# Editing a nanobody against a bacterial transcriptional regulator

The target was a bacterial protein annotated as a predicted transcriptional regulator, possibly one domain of it: MEKKNVSKGDIAIGQRIRKIREEKSMTQKKLAEKVMVSPSSITRLESGQTMVSVFTIIKIAEVLNTSISFLLSGDEDDLNKSDILEIAKKLDRCTTEQREILLQSFGNILDAFFLS

The starting binder was a nanobody, numbered sequentially along its chain: EVQLVESGGGLVQPGGSLRLSCAASGYTFSLLILGWYRQAPGKGREFVAAIYGEDYTNYADSVKGRFTISRDNSKNTVYLQMNSLRAEDTAVYYCAASKLFSSSDIYWGQGTQVTVSS

Predicted structure:
Amino acid sequence: MEKKNVSKGDIAIGQRIRKIREEKSMTQKKLAEKVMVSPSSITRLESGQTMVSVFTIIKIAEVLNTSISFLLSGDEDDLNKSDILEIAKKLDRCTTEQREILLQSFGNILDAFFLS
Amino acid sequence: EVQLVESGGGLVQPGGSLRLSCAASGYTFSLLILGWYRQAPGKGREFVAAIYGEDYTNYADSVKGRFTISRDNSKNTVYLQMNSLRAEDTAVYYCAASKLFSSSDIYWGQGTQVTVSS
């Protein structure tokens, strides 16, 4: 069911994160610790109240042993102007295989810019 | 594997400043999430700040506006500039690192003591 008082994209991402975290019996504090963010960052993220960087999403997916494409895929893009949702909207138009190739290439680009 | 060495701790008066440094080795520095945690006597370890790539930072609410995390990729070093220090900032400060593309546990430095006392 859609929620009407915050962005649907932000809510959907947050709800998927919460669901997977709870399925693994992990507290918000424990997830925050593993991802290296403040505990309030996880609380706000899961309720759809705040934007997070692509780096944070990548790390959450790794910690929760799920795919970035699953966390980011949603059906309502036009209600949010956050950088994360803009990236998610573009990635959602790709096949799962295309998304995986793009995210791998993004990692390679980061290596090219930050490796030294 | 990842090795972290902190420096810069010490004794400082309330309202004062300190700058902590942490040198990282043993892994590609640009692929590390780097941060600082602290542990006061009798308390658990708590998050202070982290930096992801060049531009993305996260701070505990208790230190926002007073502490600044930064990194220098040419020196494989992360910094924590601590201003307007208060007695409650007294703790052992630990440098922390995590591999961005891994679910592995956090790597920890040995810690550096910061004491804020008149």

None of these binders was made or tested, and all structures and binding effects are predictions.

## The surface around target Met36 and Lys59

The first design had threonine in place of the binder's Ile33, a CDR1 residue that packed against target Met36 and Lys59. The predicted effect was negative. Threonine reached only Met36, the pose shifted, and binder Asp105 lost its salt bridge to target Lys34. A shorter, more polar side chain probably covered this patch less well.

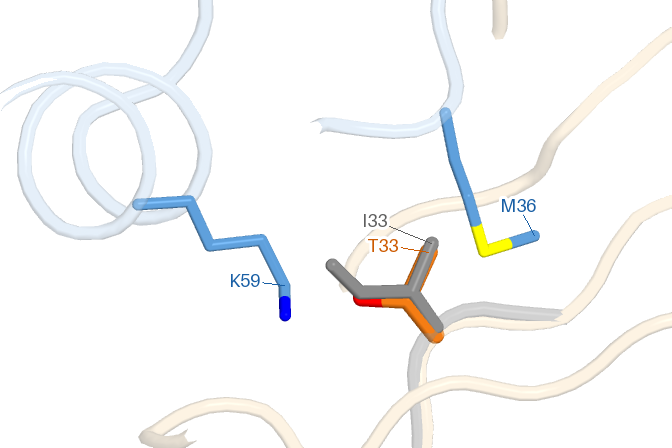
Threonine (orange) in place of Ile33 (gray), with target Met36 and Lys59 (blue). In every panel, a dashed line is a polar contact in that particular model; only those that persist from model to model count as bonds in the text.

With the starting binder still the parent, the next design put isoleucine in place of Thr28, a CDR1 residue without lasting contacts, and aspartate in place of Ser98, which lay in CDR3 against target Met36 and hydrogen-bonded to target Lys59. It was expected to be a weaker binder. Ile28 found no partner. Asp98 formed a salt bridge with Lys59 but left Met36, and binder Asp105 again parted from target Lys34, so the new charge pair may not have repaid its cost.

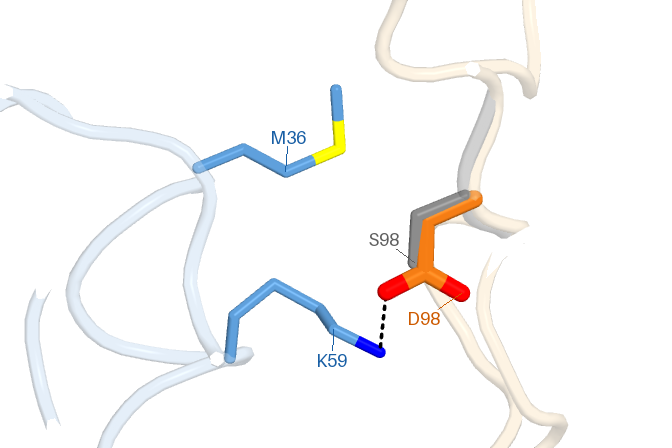
Aspartate in place of Ser98, with target Met36 and Lys59.

Glutamine in place of Gly35 in CDR1 came together with glycine in place of Ala96 in CDR3. Both original residues only grazed target Met36. The predicted effect was strongly negative, and no reliable pose emerged. Glutamine may have crowded the methionine, or glycine may have loosened the base of the loop.

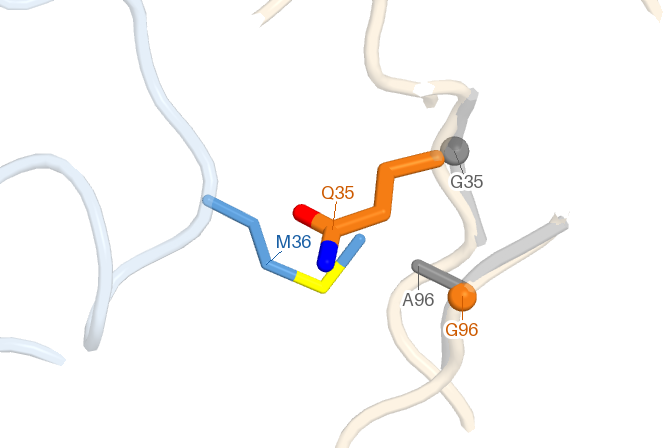
Glutamine in place of Gly35 and glycine in place of Ala96, with target Met36.

Another design combined phenylalanine in place of the unengaged Thr28 with asparagine in place of Ile33, the contact for target Met36 and Lys59. Weaker binding was predicted. Phe28 reached target Glu100 and Gln104, but Asn33 merely brushed target Met36, Phe55 and Lys59. As with threonine, the loss of nonpolar packing at position 33 was a plausible cause.

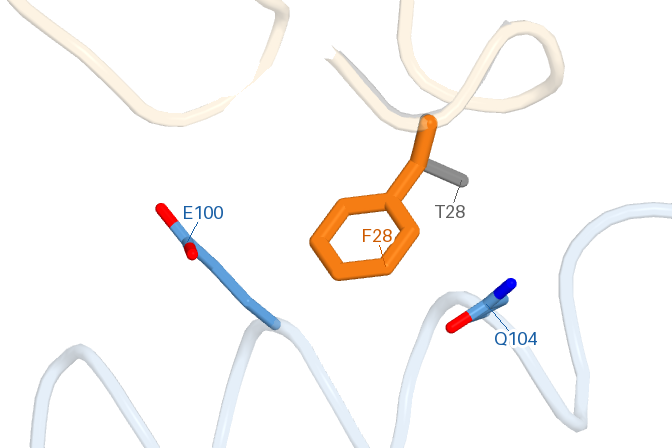
Phenylalanine in place of Thr28, with target Glu100 and Gln104.

## Target residues 36 to 41 and Lys59

In CDR2, Asn58 rested on target Val37 and hydrogen-bonded to target Ser41 and the backbone of target Ser38. With tryptophan in its place, the design was expected to be a much weaker binder. It could not be placed with confidence, probably because a bulky ring could not reproduce the bonds of a small amide.

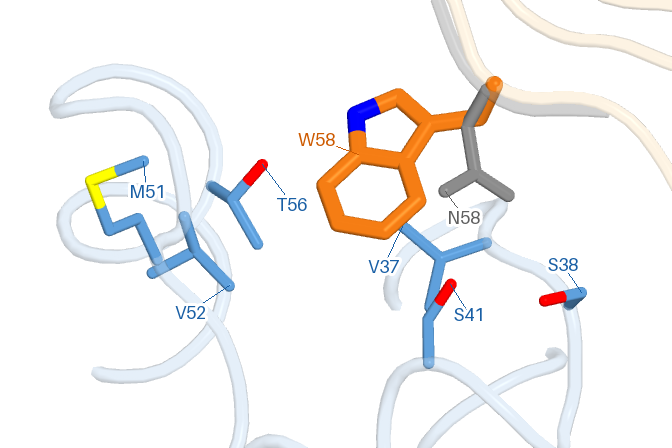
Tryptophan in place of Asn58, with target residues including Val37, Ser38 and Ser41.

Tryptophan was also tried in place of Ser98, the neighbor of target Met36 and hydrogen-bond partner of target Lys59. The predicted effect was severely negative. The lack of a dependable pose suggested too little room between these target residues for an indole.

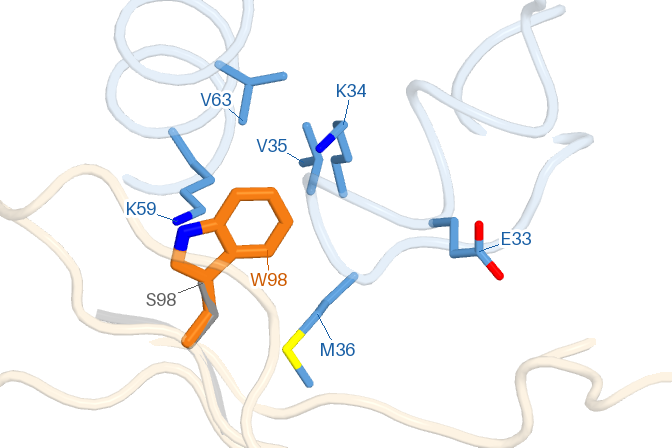
Tryptophan in place of Ser98, with target residues including Lys34, Met36 and Lys59.

The following design had glutamate in place of Lys99, a CDR3 residue whose backbone hydrogen-bonded to target Lys59. The predicted effect was positive, and this design became the parent. Glu99 made the same backbone bond, so the contacts did not explain the gain. Removing a positive charge near the target lysine may have helped.

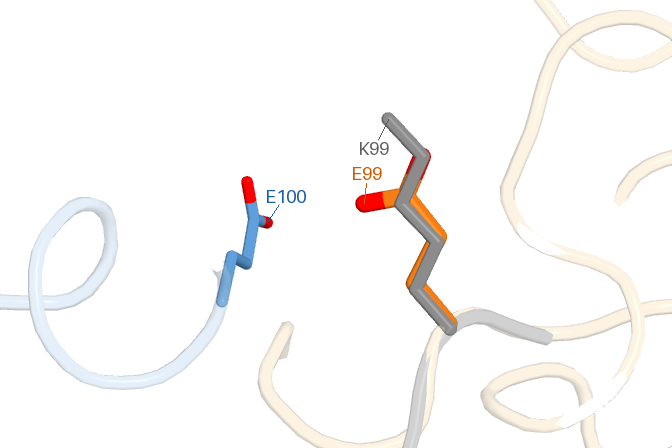
Glutamate in place of Lys99, with target Glu100.

On this parent, threonine was put in place of Ser98, still in contact with target Met36 and Lys59. Predicted binding was essentially unchanged, and the edit was not kept. Threonine retained both contacts and added packing on Lys59. The site apparently accepted an extra methyl group without rewarding it.

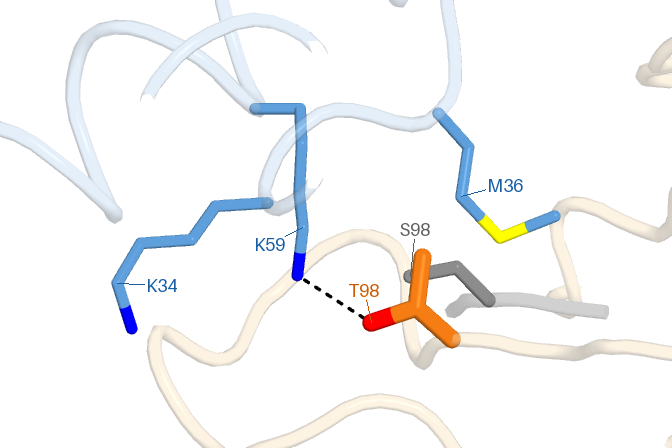
Threonine in place of Ser98, with target Lys34, Met36 and Lys59.

Ala50 in CDR2 also lay against target Met36. Tyrosine in its place gave a design expected to be a far weaker binder, with no credible pose. The ring probably took up space that the methionine needed.

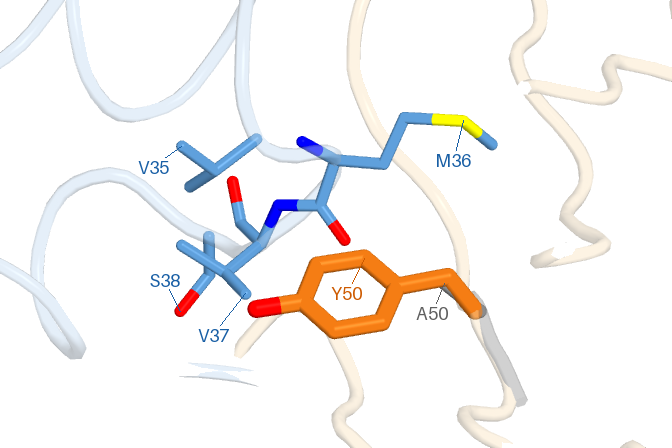
Tyrosine in place of Ala50, with target Val35, Met36, Val37 and Ser38.

## CDR1 and CDR3 along the target's Lys59 helix

Aspartate in place of Ile33, which covered target Met36 and Lys59, was paired with tryptophan in place of Ser102, a CDR3 residue bonded to Lys59 through its backbone. The predicted effect was sharply negative, and the pose became uncertain. Burying a charge against methionine could have been costly, although the tryptophan's share could not be separated.

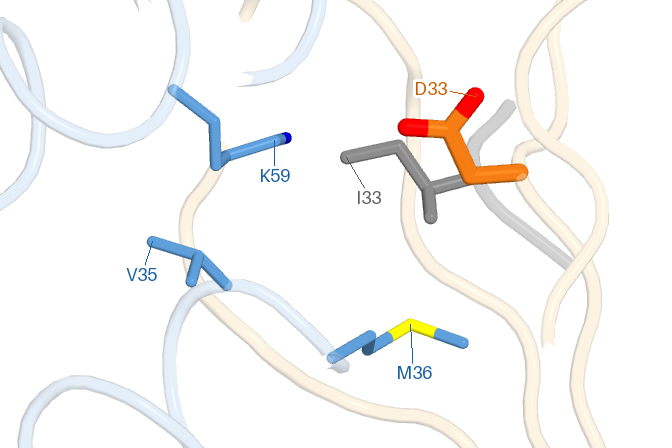
Aspartate in place of Ile33, with target Val35, Met36 and Lys59.

The next design had tyrosine in place of the same Ile33 and serine in place of Phe101, which packed from CDR3 against target Ile58, Arg99 and Leu103. It was expected to be a weaker binder. Tyr33 kept isoleucine's contacts and added a hydrogen bond to the backbone of target Phe55. Ser101, however, touched only target Thr96, and binder Leu100 left target Ile58. The lost hydrophobic packing may have outweighed the new bond.

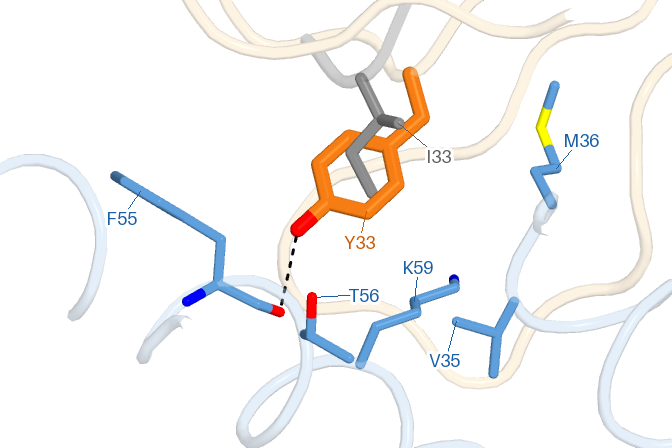
Tyrosine in place of Ile33, with target residues including Met36, Phe55 and Lys59.

Tyrosine in place of Ile33 was then combined with tyrosine in place of Ser103, a CDR3 residue that skimmed target Lys34, Glu62 and Val63. Here the predicted effect was strongly negative. Tyr103 packed on Glu62 and Val63 and hydrogen-bonded to target Asn65. Tyr33 packed on target Phe55 and Thr56 and bonded to their backbones, but no longer covered target Met36 and Lys59. The new contacts were apparently no substitute for the old.

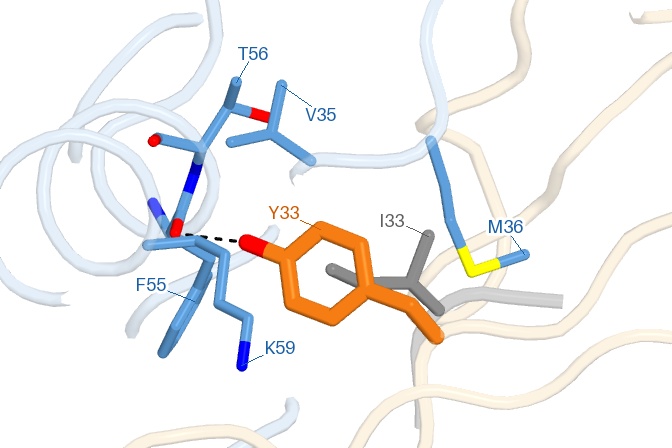
Tyrosine in place of Ile33, with target residues including Met36, Phe55, Thr56 and Lys59.

## CDR2 from target Ser38 to Phe55

Gly53 in CDR2 had no steady contact with the target. With proline in its place, the design was expected to be a stronger binder, and it became the parent. Proline only grazed target Leu103, but its neighbors rearranged. Binder Tyr52 gained packing on target Thr56, and binder Glu54 engaged target Ser53 and Phe55, while binder Tyr56 and Leu100 left target Phe55 and Ile58, respectively. Proline restricts the backbone and probably held the loop in a useful shape.

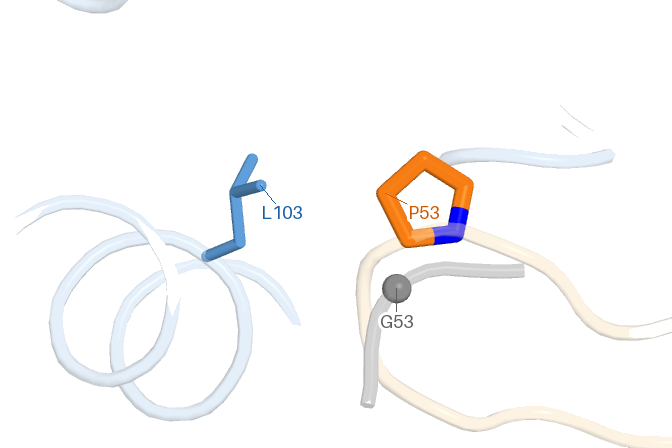
Proline in place of Gly53, with target Leu103.

Serine was next put in place of Tyr52, which packed on target Phe55 and Thr56 and hydrogen-bonded to the backbone of target Val35. The predicted effect was negative. Ser52 made no lasting contact, presumably being too short. Binder Pro53 settled on Phe55 and binder Leu100 regained target Ile58, but this apparently did not make up for the ring.

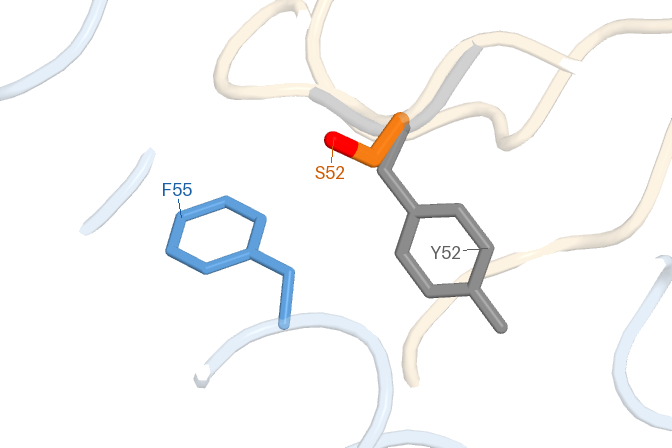
Serine in place of Tyr52, with target Phe55.

A further design had aspartate in place of Asn58, which touched target Val37 and bonded to target Ser38 and Ser41, and methionine in place of Leu100, which packed on target Phe55. Stronger binding was predicted, and both edits passed into the new parent. Asp58 lost the Val37 contact but kept the hydrogen bonds, for which a carboxylate is a good acceptor. The longer, flexible Met100 reached target Ile58 and Lys59 as well as Phe55. Either edit could have supplied the gain.

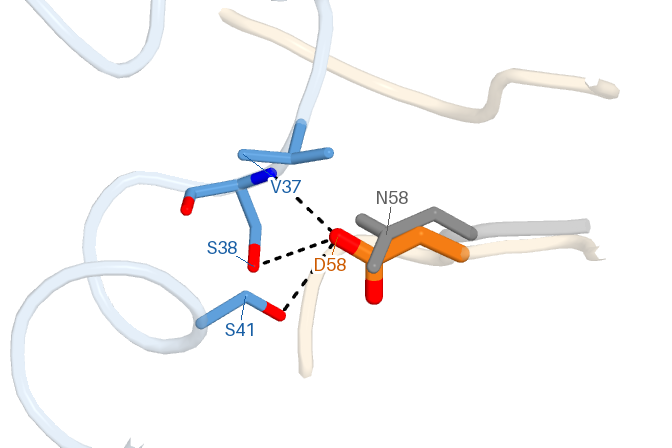
Aspartate in place of Asn58, with target Val37, Ser38 and Ser41.

## The margins of the interface

Two CDR2 edits came together: aspartate in place of Glu54, which bonded to target Ser53 and packed on target Phe55 and Leu103, and serine in place of Asp55, which brushed target Gln104. The predicted effect was neutral, and the parent stood. Ser55 gained a hydrogen bond to Gln104, while Asp54 lost Leu103 and lay near the like charge of target Asp111. These small changes may have offset each other.

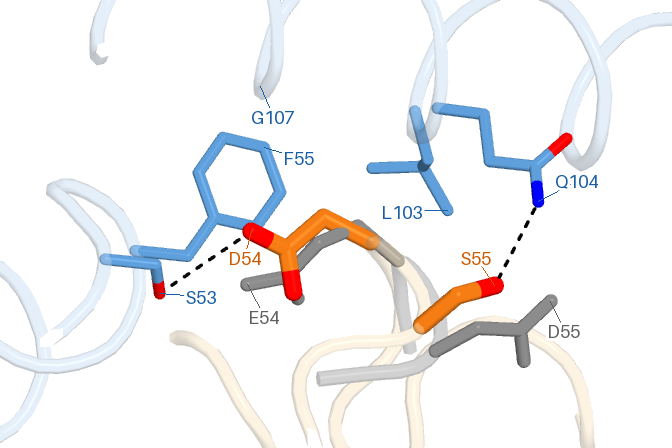
Aspartate in place of Glu54 and serine in place of Asp55, with target residues including Ser53, Phe55, Leu103 and Gln104.

Glycine in place of Ser103 removed a side chain that only skirted target Glu62 and Val63. The design was expected to bind about as well as the parent and was not retained. Gly103 made backbone hydrogen bonds to target Lys59 and Glu62, suggesting that the serine side chain was dispensable.

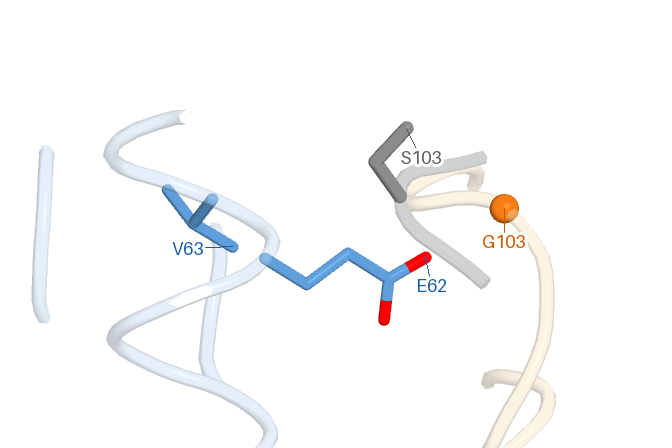
Glycine in place of Ser103, with target Glu62 and Val63.

Tyrosine in place of Ser30, a CDR1 residue hydrogen-bonded to target Arg99, was combined with valine in place of the lightly engaged Ser103. Predicted binding hardly moved, leaving the parent unchanged. Tyr30 packed on target Leu91, Asp92, Arg99 and Leu103 and hydrogen-bonded to Asp92, while Val103 engaged target Glu62. However, binder Leu31 lost Arg99 and binder Phe101 lost target Ile58, so the gains may have been cancelled out.

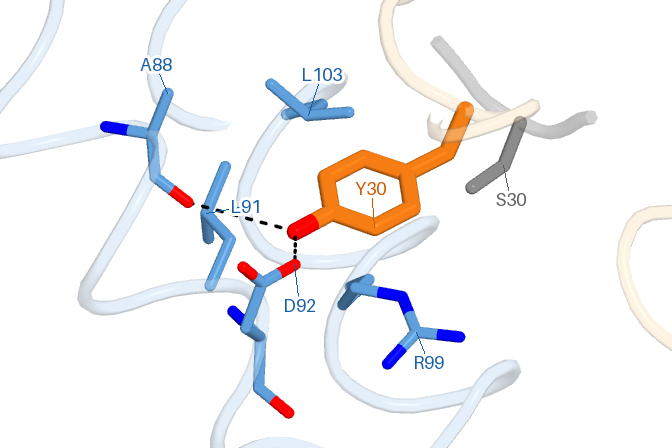
Tyrosine in place of Ser30, with target residues including Leu91, Asp92, Arg99 and Leu103.

Serine in place of Asp55, which lay at the edge of target Gln104, was also tried alone. The predicted effect was negligible, and the edit was not carried forward. Serine touched Gln104 just as lightly, so this position probably contributed little.

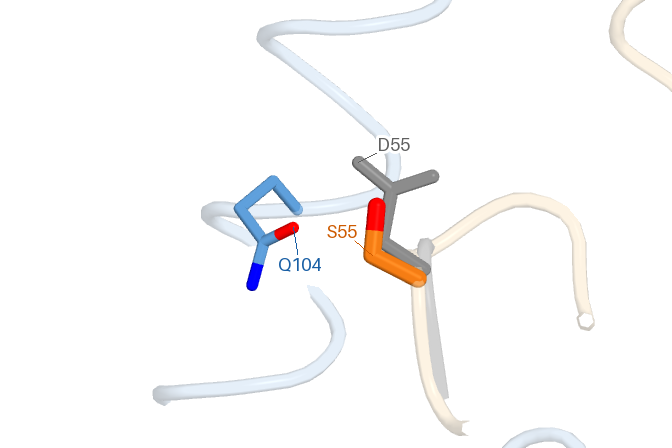
Serine in place of Asp55, with target Gln104.

## The interface as a whole

The best design carried Pro53, Asp58, Glu99 and Met100. It had a confidently modelled interface and was expected to be a much stronger binder than the starting nanobody.

Its sequence was: EVQLVESGGGLVQPGGSLRLSCAASGYTFSLLILGWYRQAPGKGREFVAAIYPEDYTDYADSVKGRFTISRDNSKNTVYLQMNSLRAEDTAVYYCAASEMFSSSDIYWGQGTQVTVSS

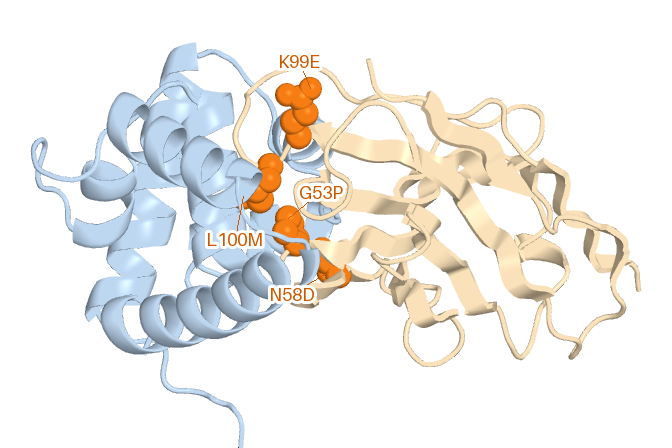
The final complex, with the target in pale blue, the binder in pale orange and the side chains that differ from the start as orange spheres.

The predictions favored a close fit around target Met36 and Lys59, with isoleucine at binder position 33, a small hydroxyl residue at 98, and little bulk at 50 and probably 35. Binder residues 99 and 102 held Lys59 through their backbones, and glutamate was preferred to lysine at 99. Target Phe55 and Ile58 suited large, mostly nonpolar partners, namely binder Tyr52, Met100 and Phe101, with proline at 53 apparently shaping CDR2. Target Ser38 and Ser41 called for a compact hydrogen-bond acceptor at binder position 58.

Binder positions 30, 55 and 103 accepted some edits without predicted benefit. The predictions argued against large rings at 50, 58 and 98, small polar residues at 33 and 52, and new polar contacts gained at the expense of packing on target Met36.